# Fitting an antibody to the helices of CueR

Our target was CueR, a helix-turn-helix transcriptional regulator from Pseudomonadota. The site lay mostly on its helices, with a few loop residues alongside, and the binder was an antibody Fv. Nothing here was measured: structures and binding effects alike were computational predictions.

The target: MNIGDVSARTGLPAKTIRYYEDINLIKPLRDDNGYRRFREQDVHKLNFLGRARALGFTIEDCRTLLALYEDETRASADVKQVARDHLAQVEAKIADLNAMRETLSHLIDACAGDDRPDCPILQDLGGKG

The starting design: VH: QVQLVQSGAEVKKPGASVKVSCKASGYIDPDDIIHWVRQAPGQGLEWMGYILPSLGLTKYNEKFKGKATMTSDTSASTAYMELSSLRSDDTAVYYCARDDPENPFALDYWGQGTTVTVSS VL: DIVMTQSPSTLSASVGDRVTITCKASQSIEKEVAWYQQKPGKAPKLLISDASKLQSGVPSRFSGSGSGTEFTLTISSLQPDDFATYFCQQTLETPLTFGQGTKLEIK

Folding the sequences together gives this model.
């Protein structure tokens, strides 16, 4: 299976697949002409990587998760721990966004929304300077 | 807004070594690849290799294996390149540059360059 | 290694001219080309990636085109700030390789 076929099957751009090979996340075979030959297990790894990256896992996390995925002696607790650490990061980002939402909601409520030039939204943004 | 700030110019004698630093201002993602590119006086650009700090991975242009050693300190947001056994033909400007996470292997931000001069 | 060959090596032009710089790859690289501008004493600046994708903050008079083995950088109306050296680079695979450069000089 060539890189174009794999790109179509996985939905990953060919440049992303080449990138993952270059950083050793996947290791496709090479034929005598130097062209990449992907096995079904390579396609499964690429689908795994695509989904993990879409969930926001770092490249380091992806390497750890792939190693655990391939290790038949793995403990599910190890996979759960990687996912828990990532969830904590996602939860922290949600908290930051909620704080931002509350600040904007307050400033909107305080803004008259008329032709007058005074605006708490602009004052808050300008206070960064 | 990523800025890469490199260490200052160096003048060295043949046989010495030099270590160039490349510090990112602001947040640097450990998944960001940092490339090193050299430019000899009056010459074009030559890729030397890269480092991916989150994996502890380095990849070298074969021409520079044994000459260049790339390392990083993630806590300091700093990449390093050491050149060993310097020769006069190692005289060049050495750039660090960030790999574009949206377009792998395009180099979207560059340090200002570090001039290394090797003379007897 | 993929060899990138630029032409011309030097180009003389006047403000307002349309200029074109060509880059050829030794093998098909699809659209895996970046273009850089370098002014004397300065680091290169990324102008274009993916053969035609303009980097944020780059003036619209810059454009790129091509696919496969032949690529062009075009400046539609040359400005004084555009006099510099231009490099193409293949982004397909390591080792990353650059064209030898094209120096754009004021006529």
């Amino acid at each position: 299976m060539n890189i174009g076929d794999v790109s179509a099957r996985t939905g990953l751009p060919a440049k992303t697949i080449r990138y993952y090979e270059d950083i050793n996340l996947i290791k496709p075979l090479r034929d005598d002409n130097g062209y990449r030959r992907f096995r079904e297990q390579d396609v499964h790894k690429l689908n795994f990587l695509g989904r993990a990256r879409a969930l926001g896992f770092t490249i380091e996390d992806c390497r750890t998760l792939l190693a655990l995925y391939e290790d038949e002696t793995r403990a599910s607790a190890d996979v759960k721990q990687v996912a828990r650490d990532h969830l904590a990061q996602v939860e922290a980002k949600i908290a930051d966004l909620n704080a931002m939402r509350e600040t904007l909601s307050h400033l909107i409520d305080a803004c008259a929304g008329d032709d007058r030039p005074d605006c708490p939204i602009l004052q808050d943004l300008g206070g960064k300077g | 807004q990523v800025q890469l700030v490199q260490s200052g110019a160096e003048v060295k004698k043949p046989g010495a070594s030099v270590k160039v630093s490349c510090k990112a201002s602001g947040y640097i993602d450990p998944d960001d690849i940092i490339h090193w590119v050299r430019q000899a006086p009056g010459q074009g650009l030559e890729w030397m290799g890269y480092i991916l700090p989150s994996l502890g991975l380095t990849k070298y242009n074969e021409k520079f294996k044994g000459k260049a050693t790339m390392t990083s300190d993630t806590s300091a947001s700093t990449a390093y390149m050491e050149l060993s056994s310097l020769r006069s033909d190692d005289t060049a400007v050495y750039y660090c540059a960030r790999d574009d996470p949206e377009n792998p292997f395009a180099l979207d931000y560059w340090g200002q360059g570090t001039t290394v001069t090797v003379s007897s | 290694d993929i060899v990138m060959t630029q032409s011309p090596s030097t180009l003389s032009a006047s403000v307002g001219d349309r200029v074109t710089i060509t880059c050829k790859a030794s093998q098909s690289i699809e659209k895996e080309v970046a273009w850089y501008q370098q002014k004397p004493g300065k680091a290169p600046k990324l102008l274009i990636s993916d053969a035609s994708k303009l980097q944020s903050g780059v003036p619209s008079r810059f454009s790129g085109s091509g696919s496969g083995t032949e690529f062009t950088l075009t400046i539609s109306s040359l400005q004084p700030d555009d006099f510099a050296t231009y490099f193409c680079q293949q982004t397909l695979e390591t080792p990353l390789t650059f064209g030898q450069g094209t120096k754009l000089e004021i006529k």

Numbering ran sequentially along each chain. I'll mark antibody residues VH or VL, so any unmarked residue is CueR's.

At the start, VH set hydrophobic side chains against Y19, I23 and I59 and paired an aspartate with R53. Acidic VL residues faced K15 and R18, and both chains met at D22.

## CDR-H2 and its neighbours

With VH L52K, binding was expected to decrease relative to the starting design. The leucine had rested against I23, and the mutant could not be placed on CueR with confidence. A charged lysine probably made a poor partner for that hydrocarbon side chain.

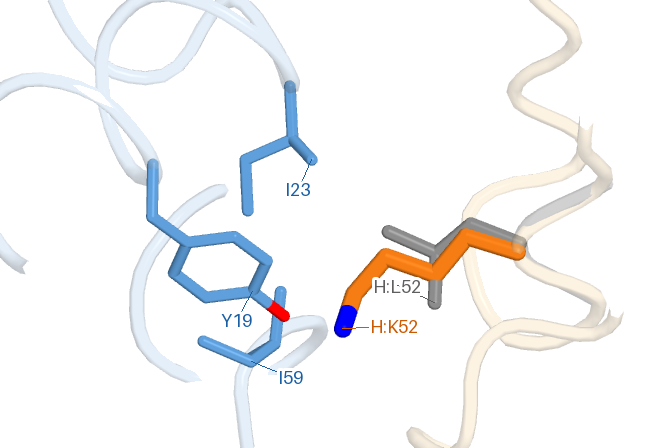
VH L52K, overlaid on the earlier pose near Y19, I23 and I59, with the old side chain gray, the new one orange and CueR residues blue. Here and below, any dashes link polar atoms that lie close in one sampled model; a bond that most other predictions lack is treated as absent in the text.

In the VH L55A mutant, predicted recognition was poorer than in the starting design. This leucine had lain across I59, E60 and R63. No reliable pose emerged with alanine, whose single methyl group was presumably too short to cover that surface.

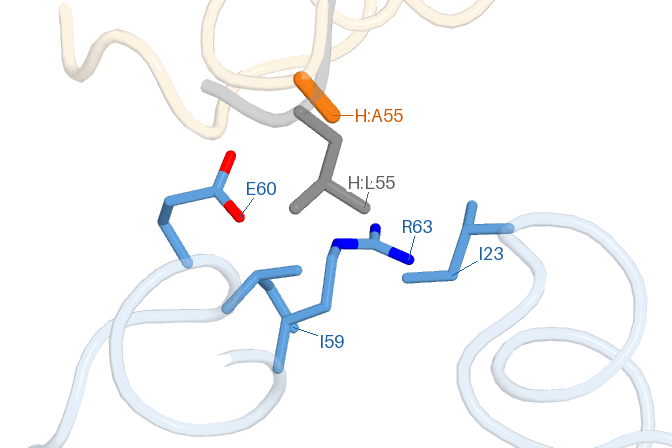
VH L55A beside CueR's I23, I59, E60 and R63.

As for VH L55I, the antibody ended up with better predicted binding. Isoleucine touched the same residues as leucine, so the contacts alone did not explain the gain. Branching closer to the backbone may have improved the fit while preserving hydrophobic bulk. This became the working design.

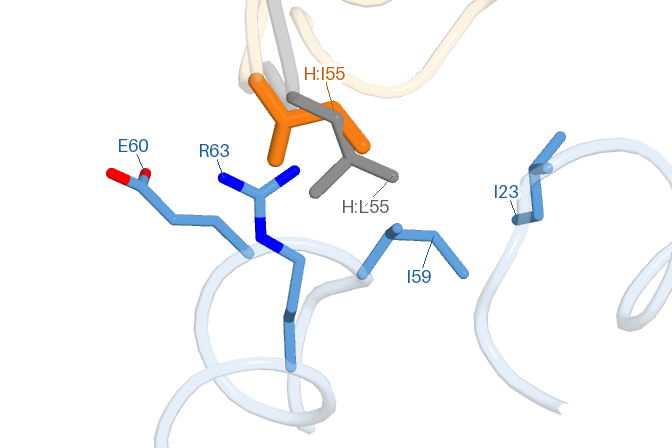
VH L55I beside CueR's I23, I59, E60 and R63.

## Across the heavy-chain loops

The VH S54K/F105K mutant was predicted to bind far worse than the working design. The serine had only grazed E60, while the phenylalanine had leaned on D22, and the mutant had no dependable pose. So lysines near acidic residues were no guarantee of useful salt bridges. Losing the aromatic ring was a plausible cause, but the two mutations could not be separated.

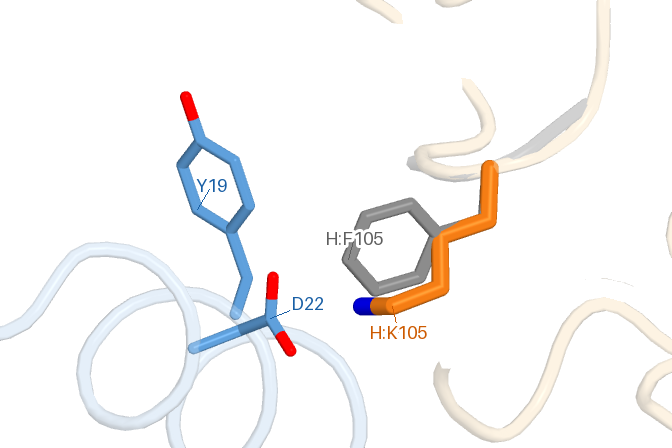
VH F105K, overlaid on the earlier pose, with CueR's Y19 and D22.

Introducing VH P101A gave an improvement in computed binding. Proline had made no lasting contact with CueR, whereas alanine settled against Y19. Removing proline's backbone constraint may have let CDR-H3 bring a small nonpolar group up to the ring. The mutation joined VH L55I in the working design.

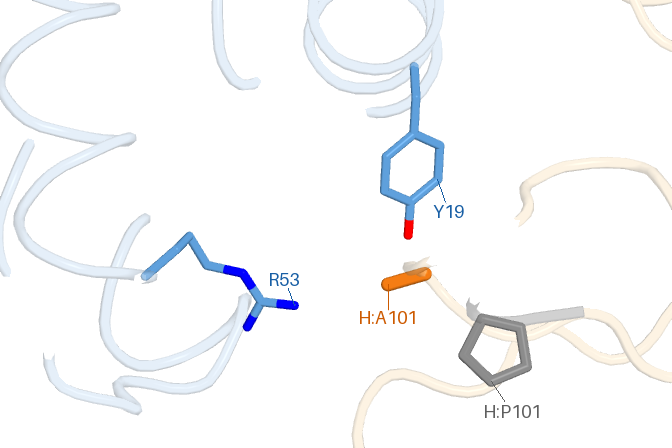
VH P101A with CueR's Y19 and R53.

Once VH D31L was in place, binding was expected to fall far below that of the working design. Think about what this aspartate had been doing: it formed a salt bridge with R53, nestled against T58 and I59, and hydrogen-bonded to the I59 backbone. A leucine side chain could supply neither polar interaction, which probably explained why no convincing pose was found.

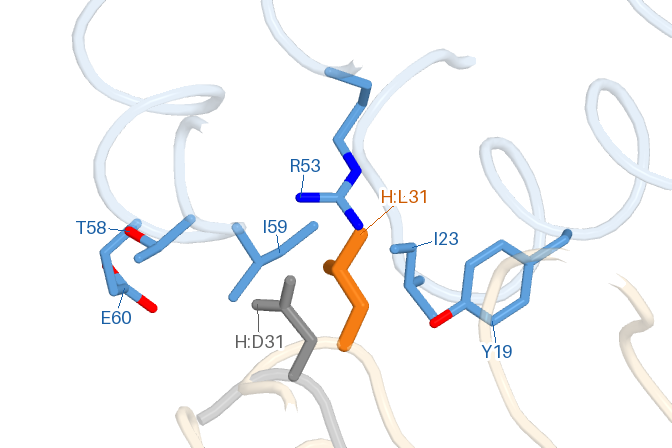
VH D31L among CueR residues including R53, T58 and I59.

In the VH S54G/F105W mutant, modelled recognition was about equal to that of the working design. Glycine, like serine, just brushed E60. Tryptophan kept the contact with D22 and also reached Y19, but VH K59 lost its hydrogen bond to the D22 backbone and VL E32 lost its salt bridge with R18. Gains and losses may have cancelled, and neither mutation was kept.

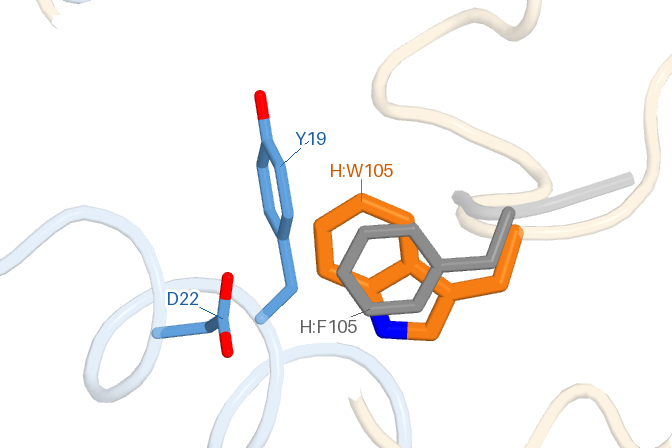
VH F105W next to CueR's Y19 and D22.

As for VH Y50I, the antibody came out binding far worse in the prediction. The tyrosine had hydrogen-bonded to both the side chain and the backbone of D22, and the mutant's placement was uncertain. Isoleucine, shorter and without a hydroxyl, presumably could not replace those bonds.

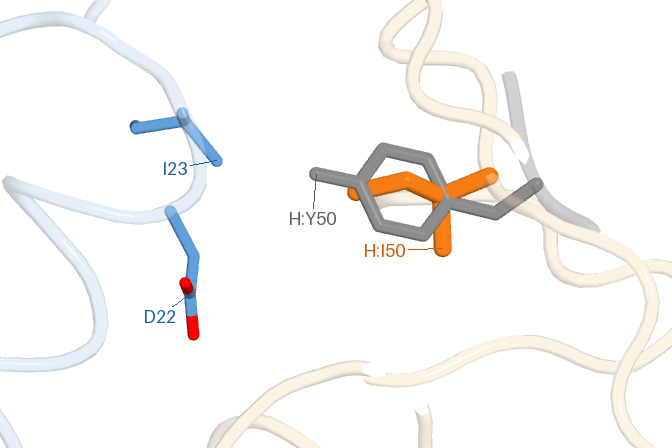
VH Y50I next to CueR's D22 and I23.

The VH D99S/D100T mutant was predicted to bind better. Neither position touched CueR steadily, before or after, so we have to look elsewhere. VH Y50 now met I23, VH F105 met Y19, and VL E93 formed a salt bridge with R18. Meanwhile, the backbone of VH I55 lost a hydrogen bond to R63, VH K59 lost its bond to the D22 backbone, and VH A101 left Y19.

Replacing two neighbouring negative charges with small neutral side chains may have let the loop settle differently, though neither mutation could take the credit alone. Both entered the working design.

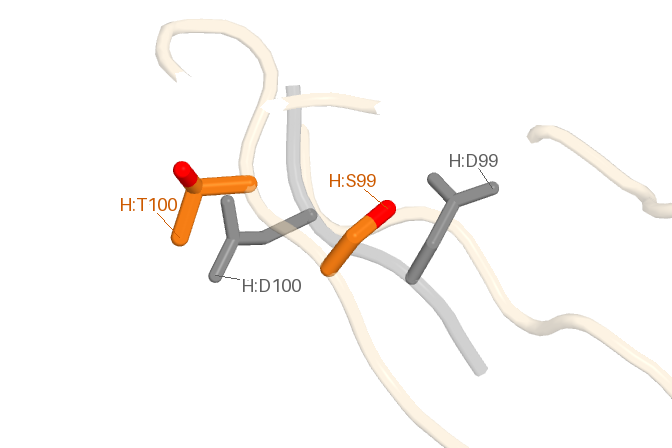
VH D99S/D100T, with no CueR residue close enough to be drawn.

## The light chain and CDR-H1

Introducing VL D50W produced no real shift in predicted binding. The aspartate's salt bridge with K15 gave way to a glancing touch from tryptophan. Perhaps that bridge was dispensable because K15 had other partners in VL E32 and VH N103. The working design kept its aspartate.

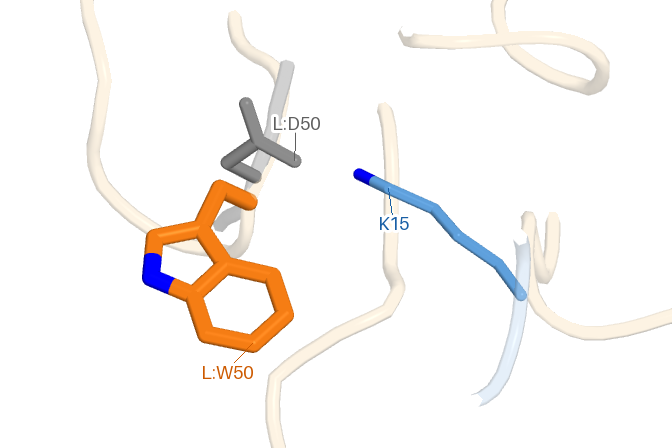
VL D50W beside CueR's K15.

With VH D32S, binding was expected to stay about level with the working design. Neither side chain engaged CueR consistently. Elsewhere, VH P30 came against T58 and VH P104 against K15, but those additions apparently counted for little, and the mutation was not carried forward.

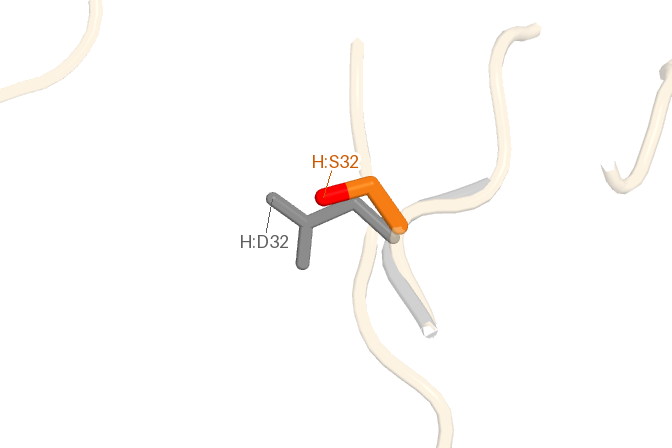
VH D32S, with no CueR residue near enough to appear.

In the VH D31Q/VL L92W mutant, predicted recognition was poorer than in the working design. Glutamine preserved the packing on T58 and I59 and the hydrogen bond to the I59 backbone, but had no charge to pair with R53. Tryptophan stayed against R18 and added a hydrogen bond through its own backbone, while VL E93 lost its bridge to that arginine. The missing salt bridges were a reasonable explanation, although neither mutation was tested alone.

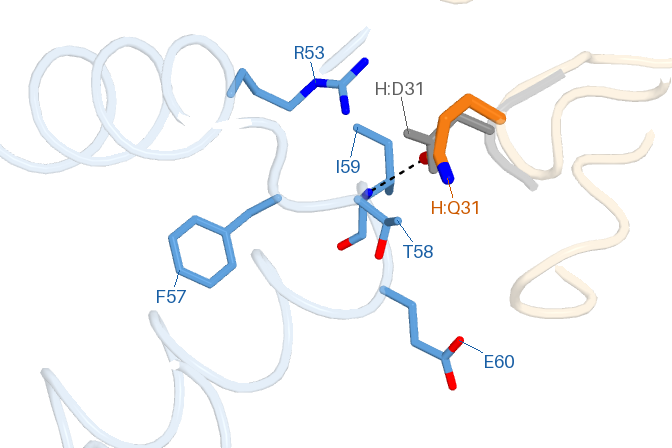
VH D31Q with CueR's R53, F57, T58, I59 and E60.

As for VL L92Q, the antibody was modelled as binding about as well as before. Glutamine lay along R18 as leucine had, and the VL E93 bridge to R18 again disappeared. That bridge therefore seemed expendable, which pointed tentatively to the R53 bridge as the costlier loss in the previous mutant. Leucine stayed.

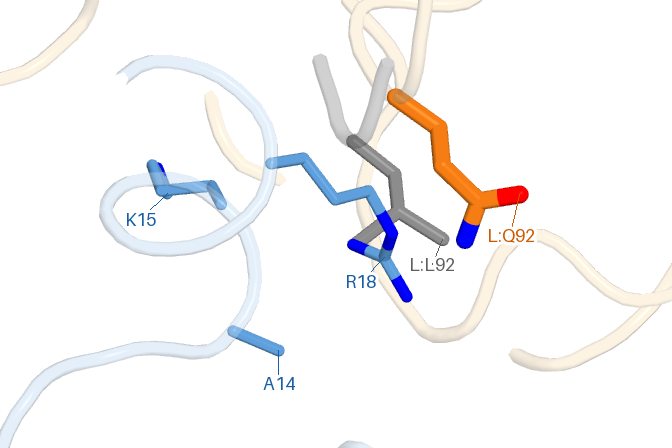
VL L92Q near CueR's A14, K15 and R18.

## Around the tip of CDR-H3

The VH P104M mutant was predicted to bind far worse. Methionine still touched Y19, as proline had, but other contacts gave way. VH F105 left Y19, VH E102 lost its salt bridge with R53, and VH K59 no longer packed against D22. The proline ring may have held the loop in a shape that positioned its neighbours.

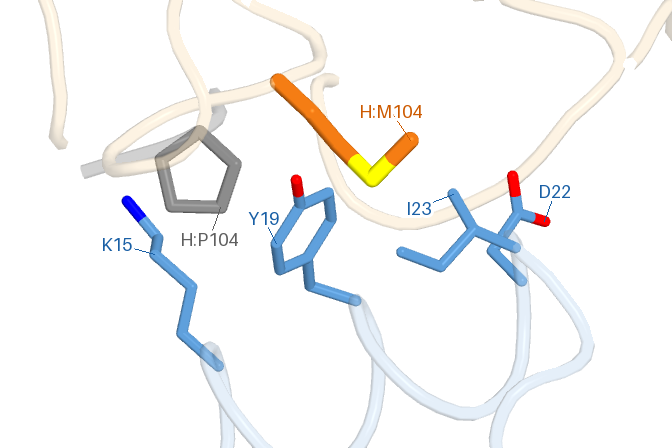
VH P104M with CueR's K15, Y19, D22 and I23.

Introducing VH P104R brought a steep decline in computed binding. Arginine kept the Y19 contact and added a salt bridge with D22, while VH P30 gained contact with T58 and VH I55 with I59. However, VH K59 lost its own bridge to D22, VH Y50 left I23, and the VH E102 bridge to R53 broke again. Arginine may simply have displaced the lysine, but the shared result with methionine suggested that losing proline's shape was the deeper problem.

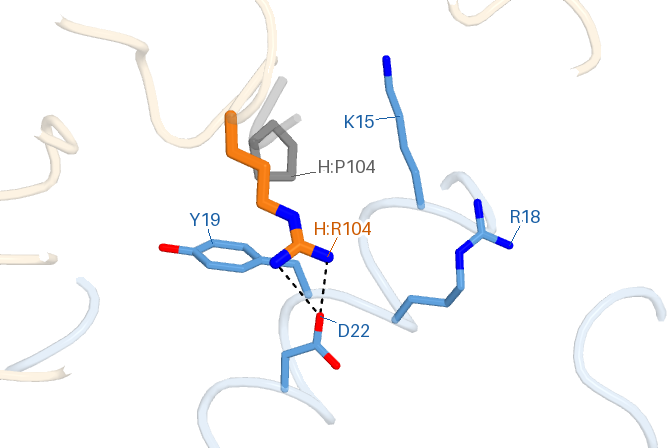
VH P104R with CueR's K15, R18, Y19 and D22.

Once VH S54Y/N103D was in place, binding was expected to remain roughly level with the working design. Tyrosine found no stable contact where serine had skimmed E60, and aspartate turned the asparagine's hydrogen bond with K15 into a salt bridge. The cost of stripping water from a charged group may have offset the added attraction. Neither mutation was retained.

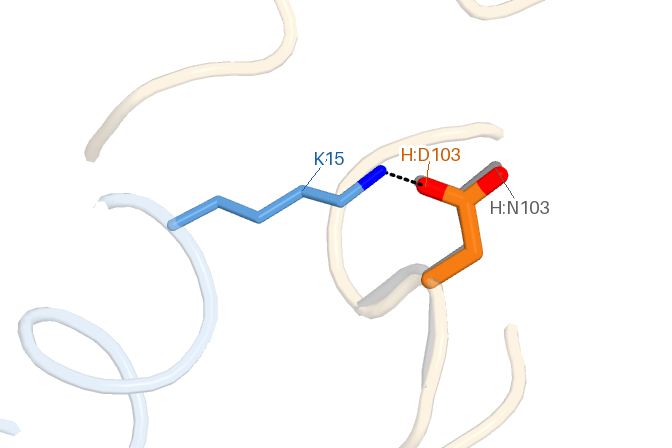
VH N103D beside CueR's K15.

## The whole interface

The best design carried VH L55I/D99S/D100T/P101A, with VL unchanged. Its predicted binding was far better than the starting design's, although confidence in the modelled interface was only moderate.

The final design: VH: QVQLVQSGAEVKKPGASVKVSCKASGYIDPDDIIHWVRQAPGQGLEWMGYILPSIGLTKYNEKFKGKATMTSDTSASTAYMELSSLRSDDTAVYYCARSTAENPFALDYWGQGTTVTVSS VL: DIVMTQSPSTLSASVGDRVTITCKASQSIEKEVAWYQQKPGKAPKLLISDASKLQSGVPSRFSGSGSGTEFTLTISSLQPDDFATYFCQQTLETPLTFGQGTKLEIK

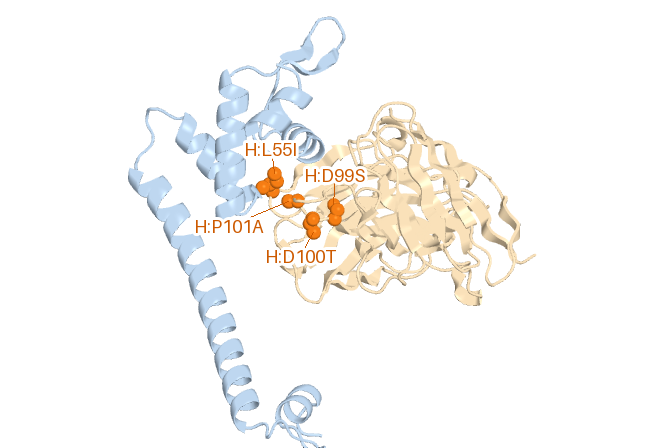
The final complex, with CueR pale blue, the antibody pale orange and the side chains changed from the start as orange spheres.

So what did CueR want from a binder? The predictions favored hydrophobic side chains along CDR-H2: leucine at VH 52 against I23, and isoleucine at VH 55 against E60 and R63. They also favored specific polar partners, with aspartate at VH 31 engaging R53 and the I59 backbone, and tyrosine at VH 50 bonding to D22.

In CDR-H3, they favored proline at VH 104 and an aromatic ring at VH 105, both against Y19. Alongside these came alanine at VH 101, which finished against I59, and the neutral serine and threonine pair at VH 99 and 100. Around K15 and R18 there was more freedom, since a single salt bridge could come or go with little predicted effect.

The predictions argued against putting lysine in the hydrophobic contacts, trimming VH 55 to alanine, making VH 31 or VH 50 purely hydrophobic, and trading VH P104 for a long, flexible side chain, even one that offered a new salt bridge.